Side-chain swaps in a nanobody directed at a CesT-family chaperone

The binder covered several β-strands and adjoining loops of the target, a surface where acidic side chains surround a small hydrophobic patch. The target was a Tir chaperone (CesT) family protein from Succinivibrio dextrinosolvens, possibly a single domain of it. All structures and binding outcomes here came from computation, and none was measured.

Target sequence: MNEQELVEAFGKRIGLPGLSLGDEQCCAVTFDQDEVIIDHENNHLFLFSELGSASGHEKLYTTMLEANHLGQSSGFGSIGLDPERGCFTLTRVLVGPYDLKLFTEQVSLFVKNVRYWKRYLTEN

Starting nanobody (VHH): QVQLVETGGGLVQPGGSLRLSCTASGFTFNILFMTWYRQAPGKQRELVAVIRSYNGRINYTDSVRGRFTISRDNTKNMVYLQMNSLKPEDTAVYYCNVNGNTSWGQGTQVTVSS

Backbone model:
């Protein structure tokens, strides 16, 4: 199953039958209030989301690095700092071979971590 | 409601240039990618260019690669399309879009004719 087929099948599974990478090679999916980009480059799929402003959260940089350690609190993704936008980000890279059930679980885990870290930034 | 306003179209001779602008407003979501499409009479709307806001990566349809340049202003929710070396086959209504939204603006007409 290639990346196009995977994203189309995922869309059907979650009730978005029109979901596709398309000619753009990317698409956005909203899970309640959390937007996730699915981005295709070469043989990789990227999951990406913005977590929130890093302004005033410099004290949390060590916490973010610790969350990345072994992927233990980042959902096996990468918490990053976008220097141009001044925000924290979450990214996960996926490679084939792809399985729809596994991909669905990986997206679910990604969204859970997006929600956790957005909330963490609000509370700290 | 998403509001998309395209401007900058016009009549130009082959080989000429135009710069299109798009302003996006009326939403609370973050812009993750911005896109230009075009639609010639009797044809389907087709992708022209896309730019990702989060890493700046750009894709172009093959027929415009090297002639068109997409860019954005991060501070103003604006996207631009610089169109150089225009050809009659570039004649179309040009539309912008954000995040693959189902709402569309009225577009801006580009006509390339001698």

Residues are numbered sequentially along each chain, not by an antibody scheme. Each candidate was made by swapping binder residues in the running best, initially the starting nanobody.

1. F29H replaced a CDR1 phenylalanine that rested against target E35. The binder's predicted hold on the target was essentially unchanged, and the swap was not kept. Histidine lay against the same glutamate, suggesting that either ring could serve there.

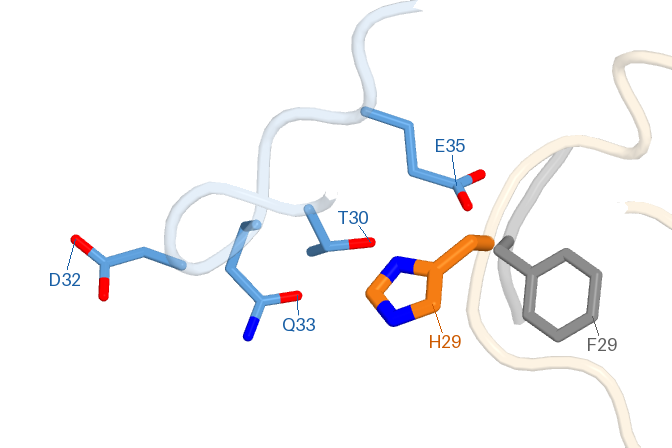
F29H near target T30, D32, Q33 and E35, with the old side chain gray, the new one orange and target residues blue. Here and below, any dashes link polar atoms that lie close in one sampled model; the description keeps to bonds found in a majority of the models.

2. R52W removed a CDR2 arginine that formed a salt bridge with target D39 and a hydrogen bond to the backbone of target E24. Predicted binding fell sharply against the running best. The candidate could not be placed reliably on the target; a bulky, neutral indole probably could not replace arginine's charge and reach.

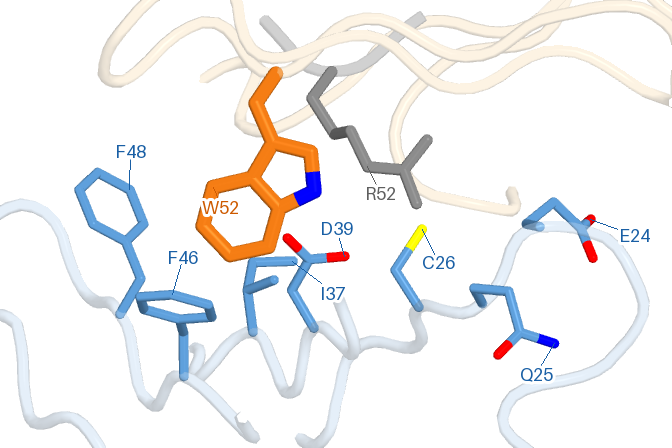
R52W with target E24, C26, I37 and D39.

3. G100R put a side chain on a CDR3 glycine that had no consistent contact with the target. The candidate was predicted to bind far better and became the running best. Arginine formed a salt bridge with target E24 and hydrogen-bonded to the backbone of target S20, L21 and C26. Its guanidinium group, positively charged and rich in donors, appeared well matched to this acidic loop and its carbonyls.

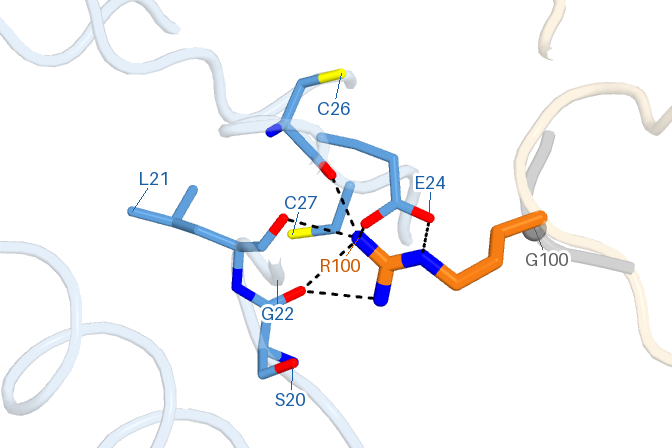
G100R with target S20, L21, E24 and C26.

4. F33I changed a CDR1 ring that lay on target C26, C27, A28 and I37. Predicted affinity rose, and the swap joined R100 in the running best. Isoleucine kept all these partners except A28, while binder N30 and N99 gained hydrogen bonds to target E50 and E35, respectively. The more compact side chain may have let neighbouring residues settle closer.

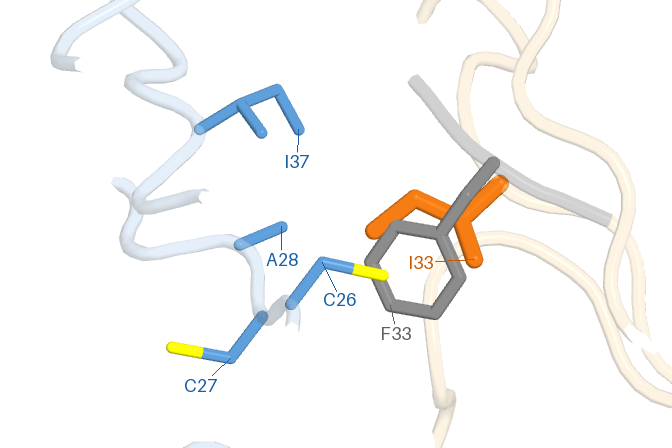
F33I with target C26, C27, A28 and I37.

5. Y54N replaced a CDR2 tyrosine that packed against target I37, D39 and F48 and hydrogen-bonded to D39. The target was predicted to be bound far more weakly than by the running best. Asparagine retained the hydrogen bond and still touched I37 and F48, but no longer packed against D39. A small amide was probably a poor substitute for the ring's broad surface.

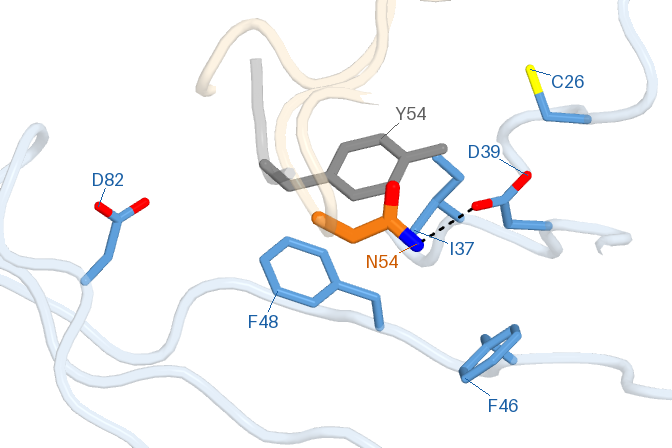
Y54N with target I37, D39 and F48.

6. L32F enlarged a CDR1 leucine in contact with target I37, F48 and E50. The modelled hold stayed about the same, and leucine was retained. Phenylalanine kept those partners and added target E35, while binder R72 gained a salt bridge to target E84. There seemed to be room for a ring, but the extra contacts brought no clear benefit.

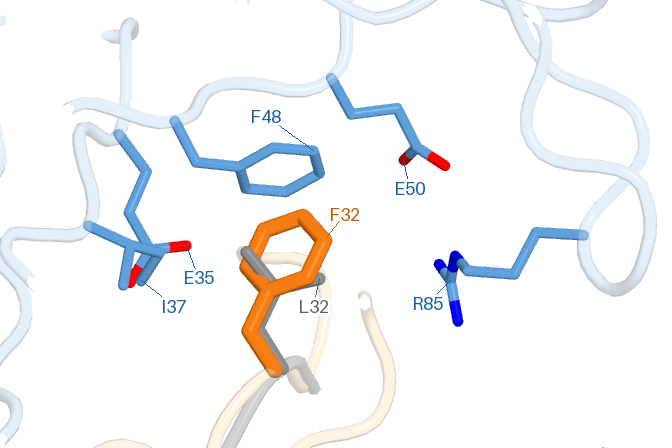
L32F with target E35, I37, F48 and E50.

7. R52S and R57L together removed two CDR2 arginines. Binder R52 had contacted target E24, C26 and D39, and binder R57 had formed a salt bridge with target E41. With both swaps, the predicted hold loosened greatly, and no dependable binding arrangement emerged. Losing two positive charges opposite an acidic surface was a plausible cause, although the share of each swap was unknown.

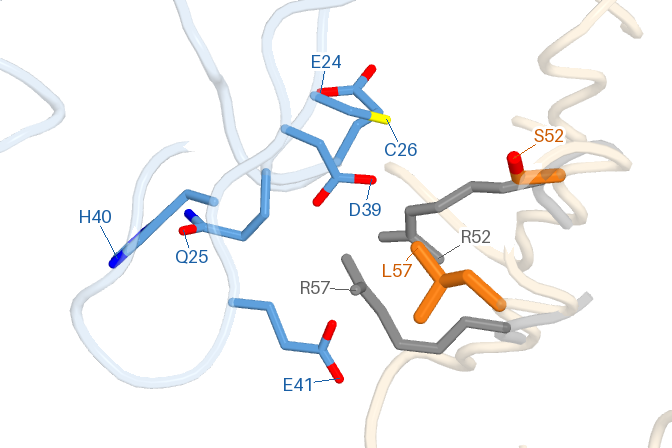
R52S and R57L, laid onto the earlier design's pose, with target E24, C26, D39 and E41.

8. L32I and R57L altered the leucine on target I37, F48 and E50 and the arginine paired with target E41. Computed binding was far below that of the running best. Binder I32 reached only target I37, and binder L57 touched E41 without a salt bridge. Binder I33 also lost target C27 and I37. Reduced packing, lost charge or both could have been responsible.

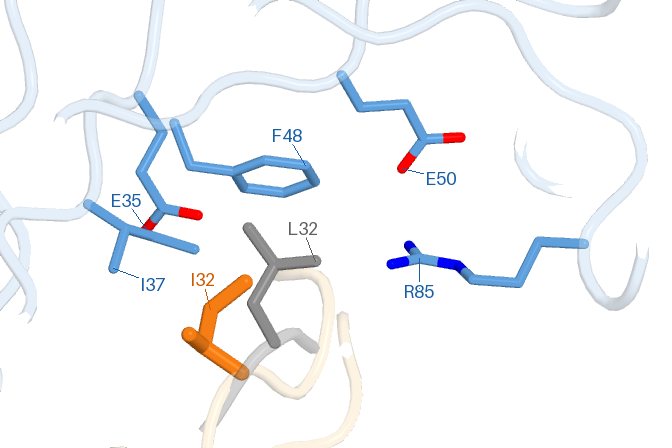
L32I with target I37, F48 and E50.

9. R100V replaced the CDR3 arginine that engaged target E24 and C27 and the backbone of target S20, L21 and C26. The candidate was predicted to bind far worse than the running best. Valine only grazed E24, C26 and C27, presumably because a short hydrocarbon could neither reach into the loop nor supply its polar bonds.

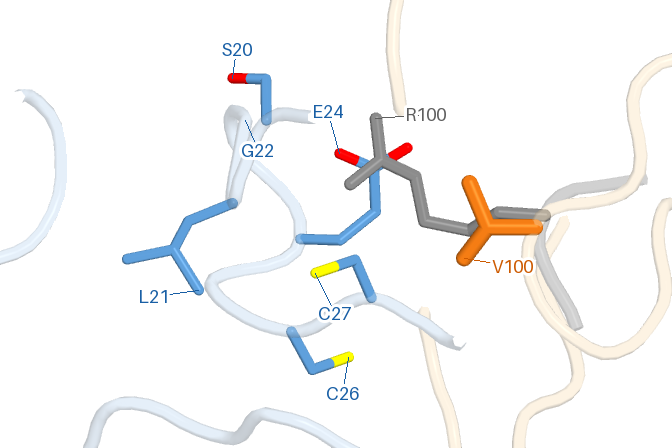
R100V with target S20, L21, E24, C26 and C27.

10. N99H changed a CDR3 asparagine that touched target A28 and hydrogen-bonded to target E35. Predicted affinity fell relative to the running best. Histidine kept the E35 bond but lost A28, and neighbouring binder R100 gained a salt bridge to E35 while losing its bond to target S20. The larger side chain may have nudged that arginine out of position.

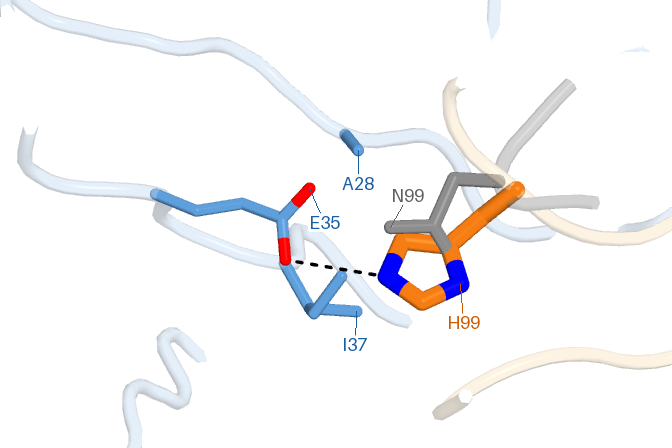
N99H with target A28, E35 and I37.

11. L32P substituted proline for the CDR1 leucine on target I37, F48 and E50. The target was expected to be bound much less well than by the running best. Proline touched only I37, and hydrogen bonds were lost from binder N30 to target E50 and from binder R100 to target L21 and C26. Its short reach and constrained backbone may have disturbed the seating of the binder.

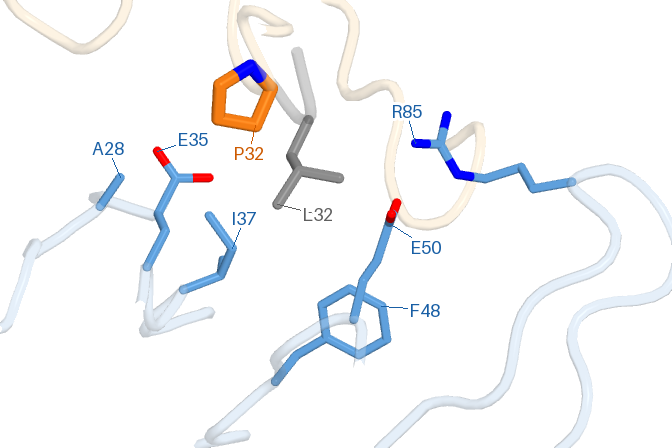
L32P with target I37, F48 and E50.

12. N99R placed a second arginine in CDR3, where asparagine had contacted target A28 and E35. The modelled hold loosened markedly. Binder R99 took up the salt bridge to target E24 and the backbone bonds to target S20, L21 and C26, while binder R100 turned toward target T30 and E35. The arginines apparently competed for one site, and the rearrangement may have strained the loop.

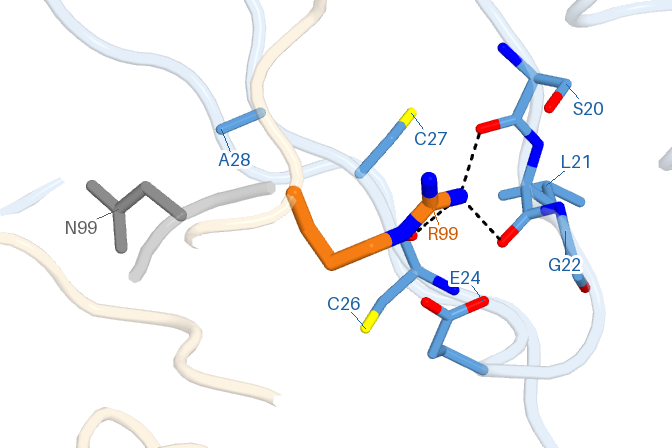
N99R with target S20, L21, E24, C26 and A28.

13. Y54L exchanged the tyrosine on target I37, D39 and F48 for an aliphatic residue. The predicted hold weakened greatly. Leucine still packed against I37 and F48 but lost both the packing and the hydrogen bond at D39. Together with Y54N, this suggested that neither a polar group nor a hydrophobic one sufficed alone, whereas tyrosine offered both.

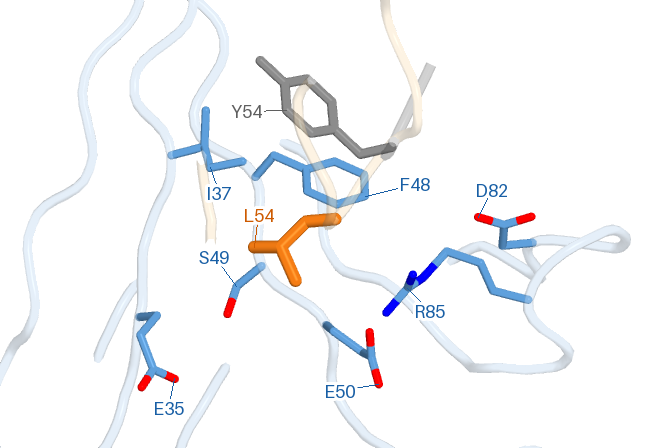
Y54L with target I37, F48 and D82.

14. I33L substituted an isomer for the isoleucine on target C26, C27 and I37. Predicted binding was down against the running best. Leucine touched the same residues, although binder Y54 stopped packing against target D39. The contacts gave no clear explanation; isoleucine's β-branched shape may simply have fitted better than leucine or phenylalanine.

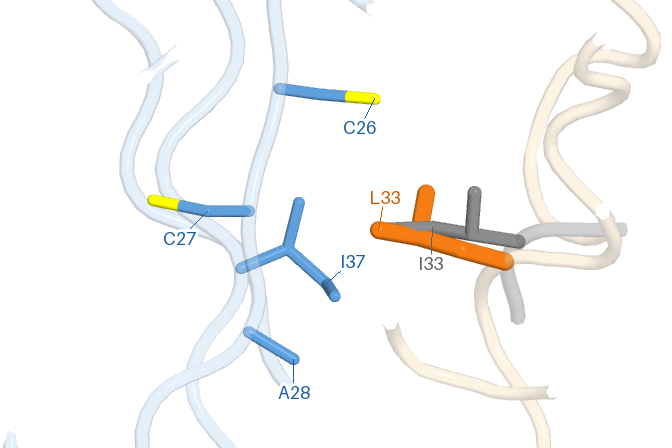
I33L with target C26, C27 and I37.

15. N30S and M34E were made together in CDR1. Binder N30 had hydrogen-bonded to target E50, whereas binder M34 had no lasting target contact. The candidate was predicted to bind better and became the running best. Serine hydrogen-bonded to target E35 and, through its backbone, to E35 and R85, while binder E34 made no consistent contact. Binder I31 gained a backbone bond to E35 and packing against E35 and I37, the latter lost by binder L32. CDR1 seemed to have reseated, but neither swap could be credited alone.

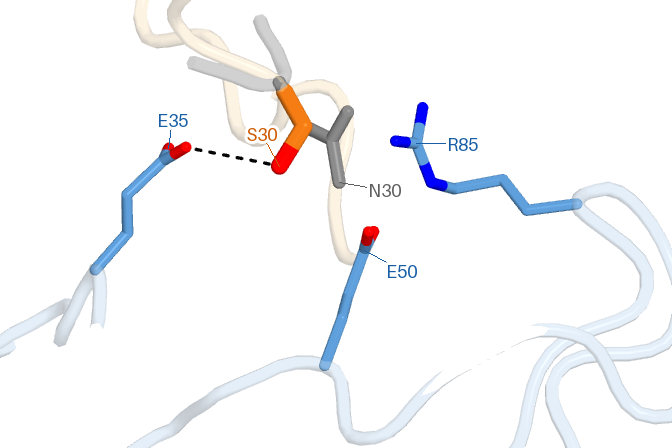
N30S with target E35, E50 and R85.

16. R100G restored the original glycine, removing the arginine bonded to target E24 and the backbone of target S20, L21 and C26. Predicted affinity dropped steeply relative to the running best. Glycine made no stable contact, and binder I31 and V50 also lost some packing. The arginine thus appeared to remain important after the CDR1 changes.

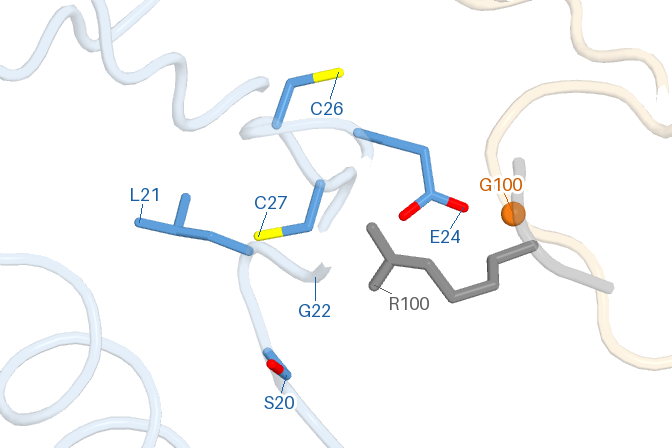
R100G with target S20, L21, E24 and C26.

The best design overall was candidate 15, carrying N30S, F33I, M34E and G100R. It was predicted to bind far better than the starting nanobody, with a confidently modelled interface.

Final sequence: QVQLVETGGGLVQPGGSLRLSCTASGFTFSILIETWYRQAPGKQRELVAVIRSYNGRINYTDSVRGRFTISRDNTKNMVYLQMNSLKPEDTAVYYCNVNRNTSWGQGTQVTVSS

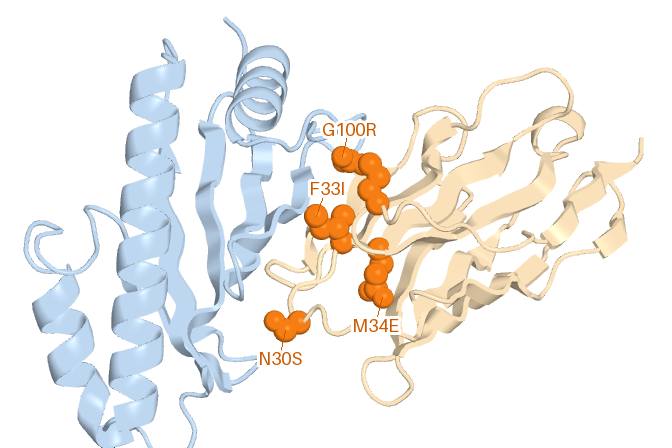
The final complex, with the target pale blue, the binder pale orange and side chains that differ from the start as orange spheres.

For this target, the predictions favored arginines placed precisely against the acidic rim. Binder R100 anchored the loop around target E24, R52 bonded to the E24 backbone and lay on target C26, and R57 paired with target D39 and E41, although R57 was never swapped alone. Over the hydrophobic patch, they favored isoleucine at binder position 33, on target C26, C27 and I37, and tyrosine at 54, covering target I37 and F48 while bonding to D39. Binder S30 and I31 engaged target E35 in the design that also carried M34E.

The predictions disfavored uncharged replacements for the arginines, smaller residues at binder position 54, leucine at 33 and proline at 32. They also preferred a small asparagine at 99 to histidine or arginine, so added positive charge was not a benefit in itself.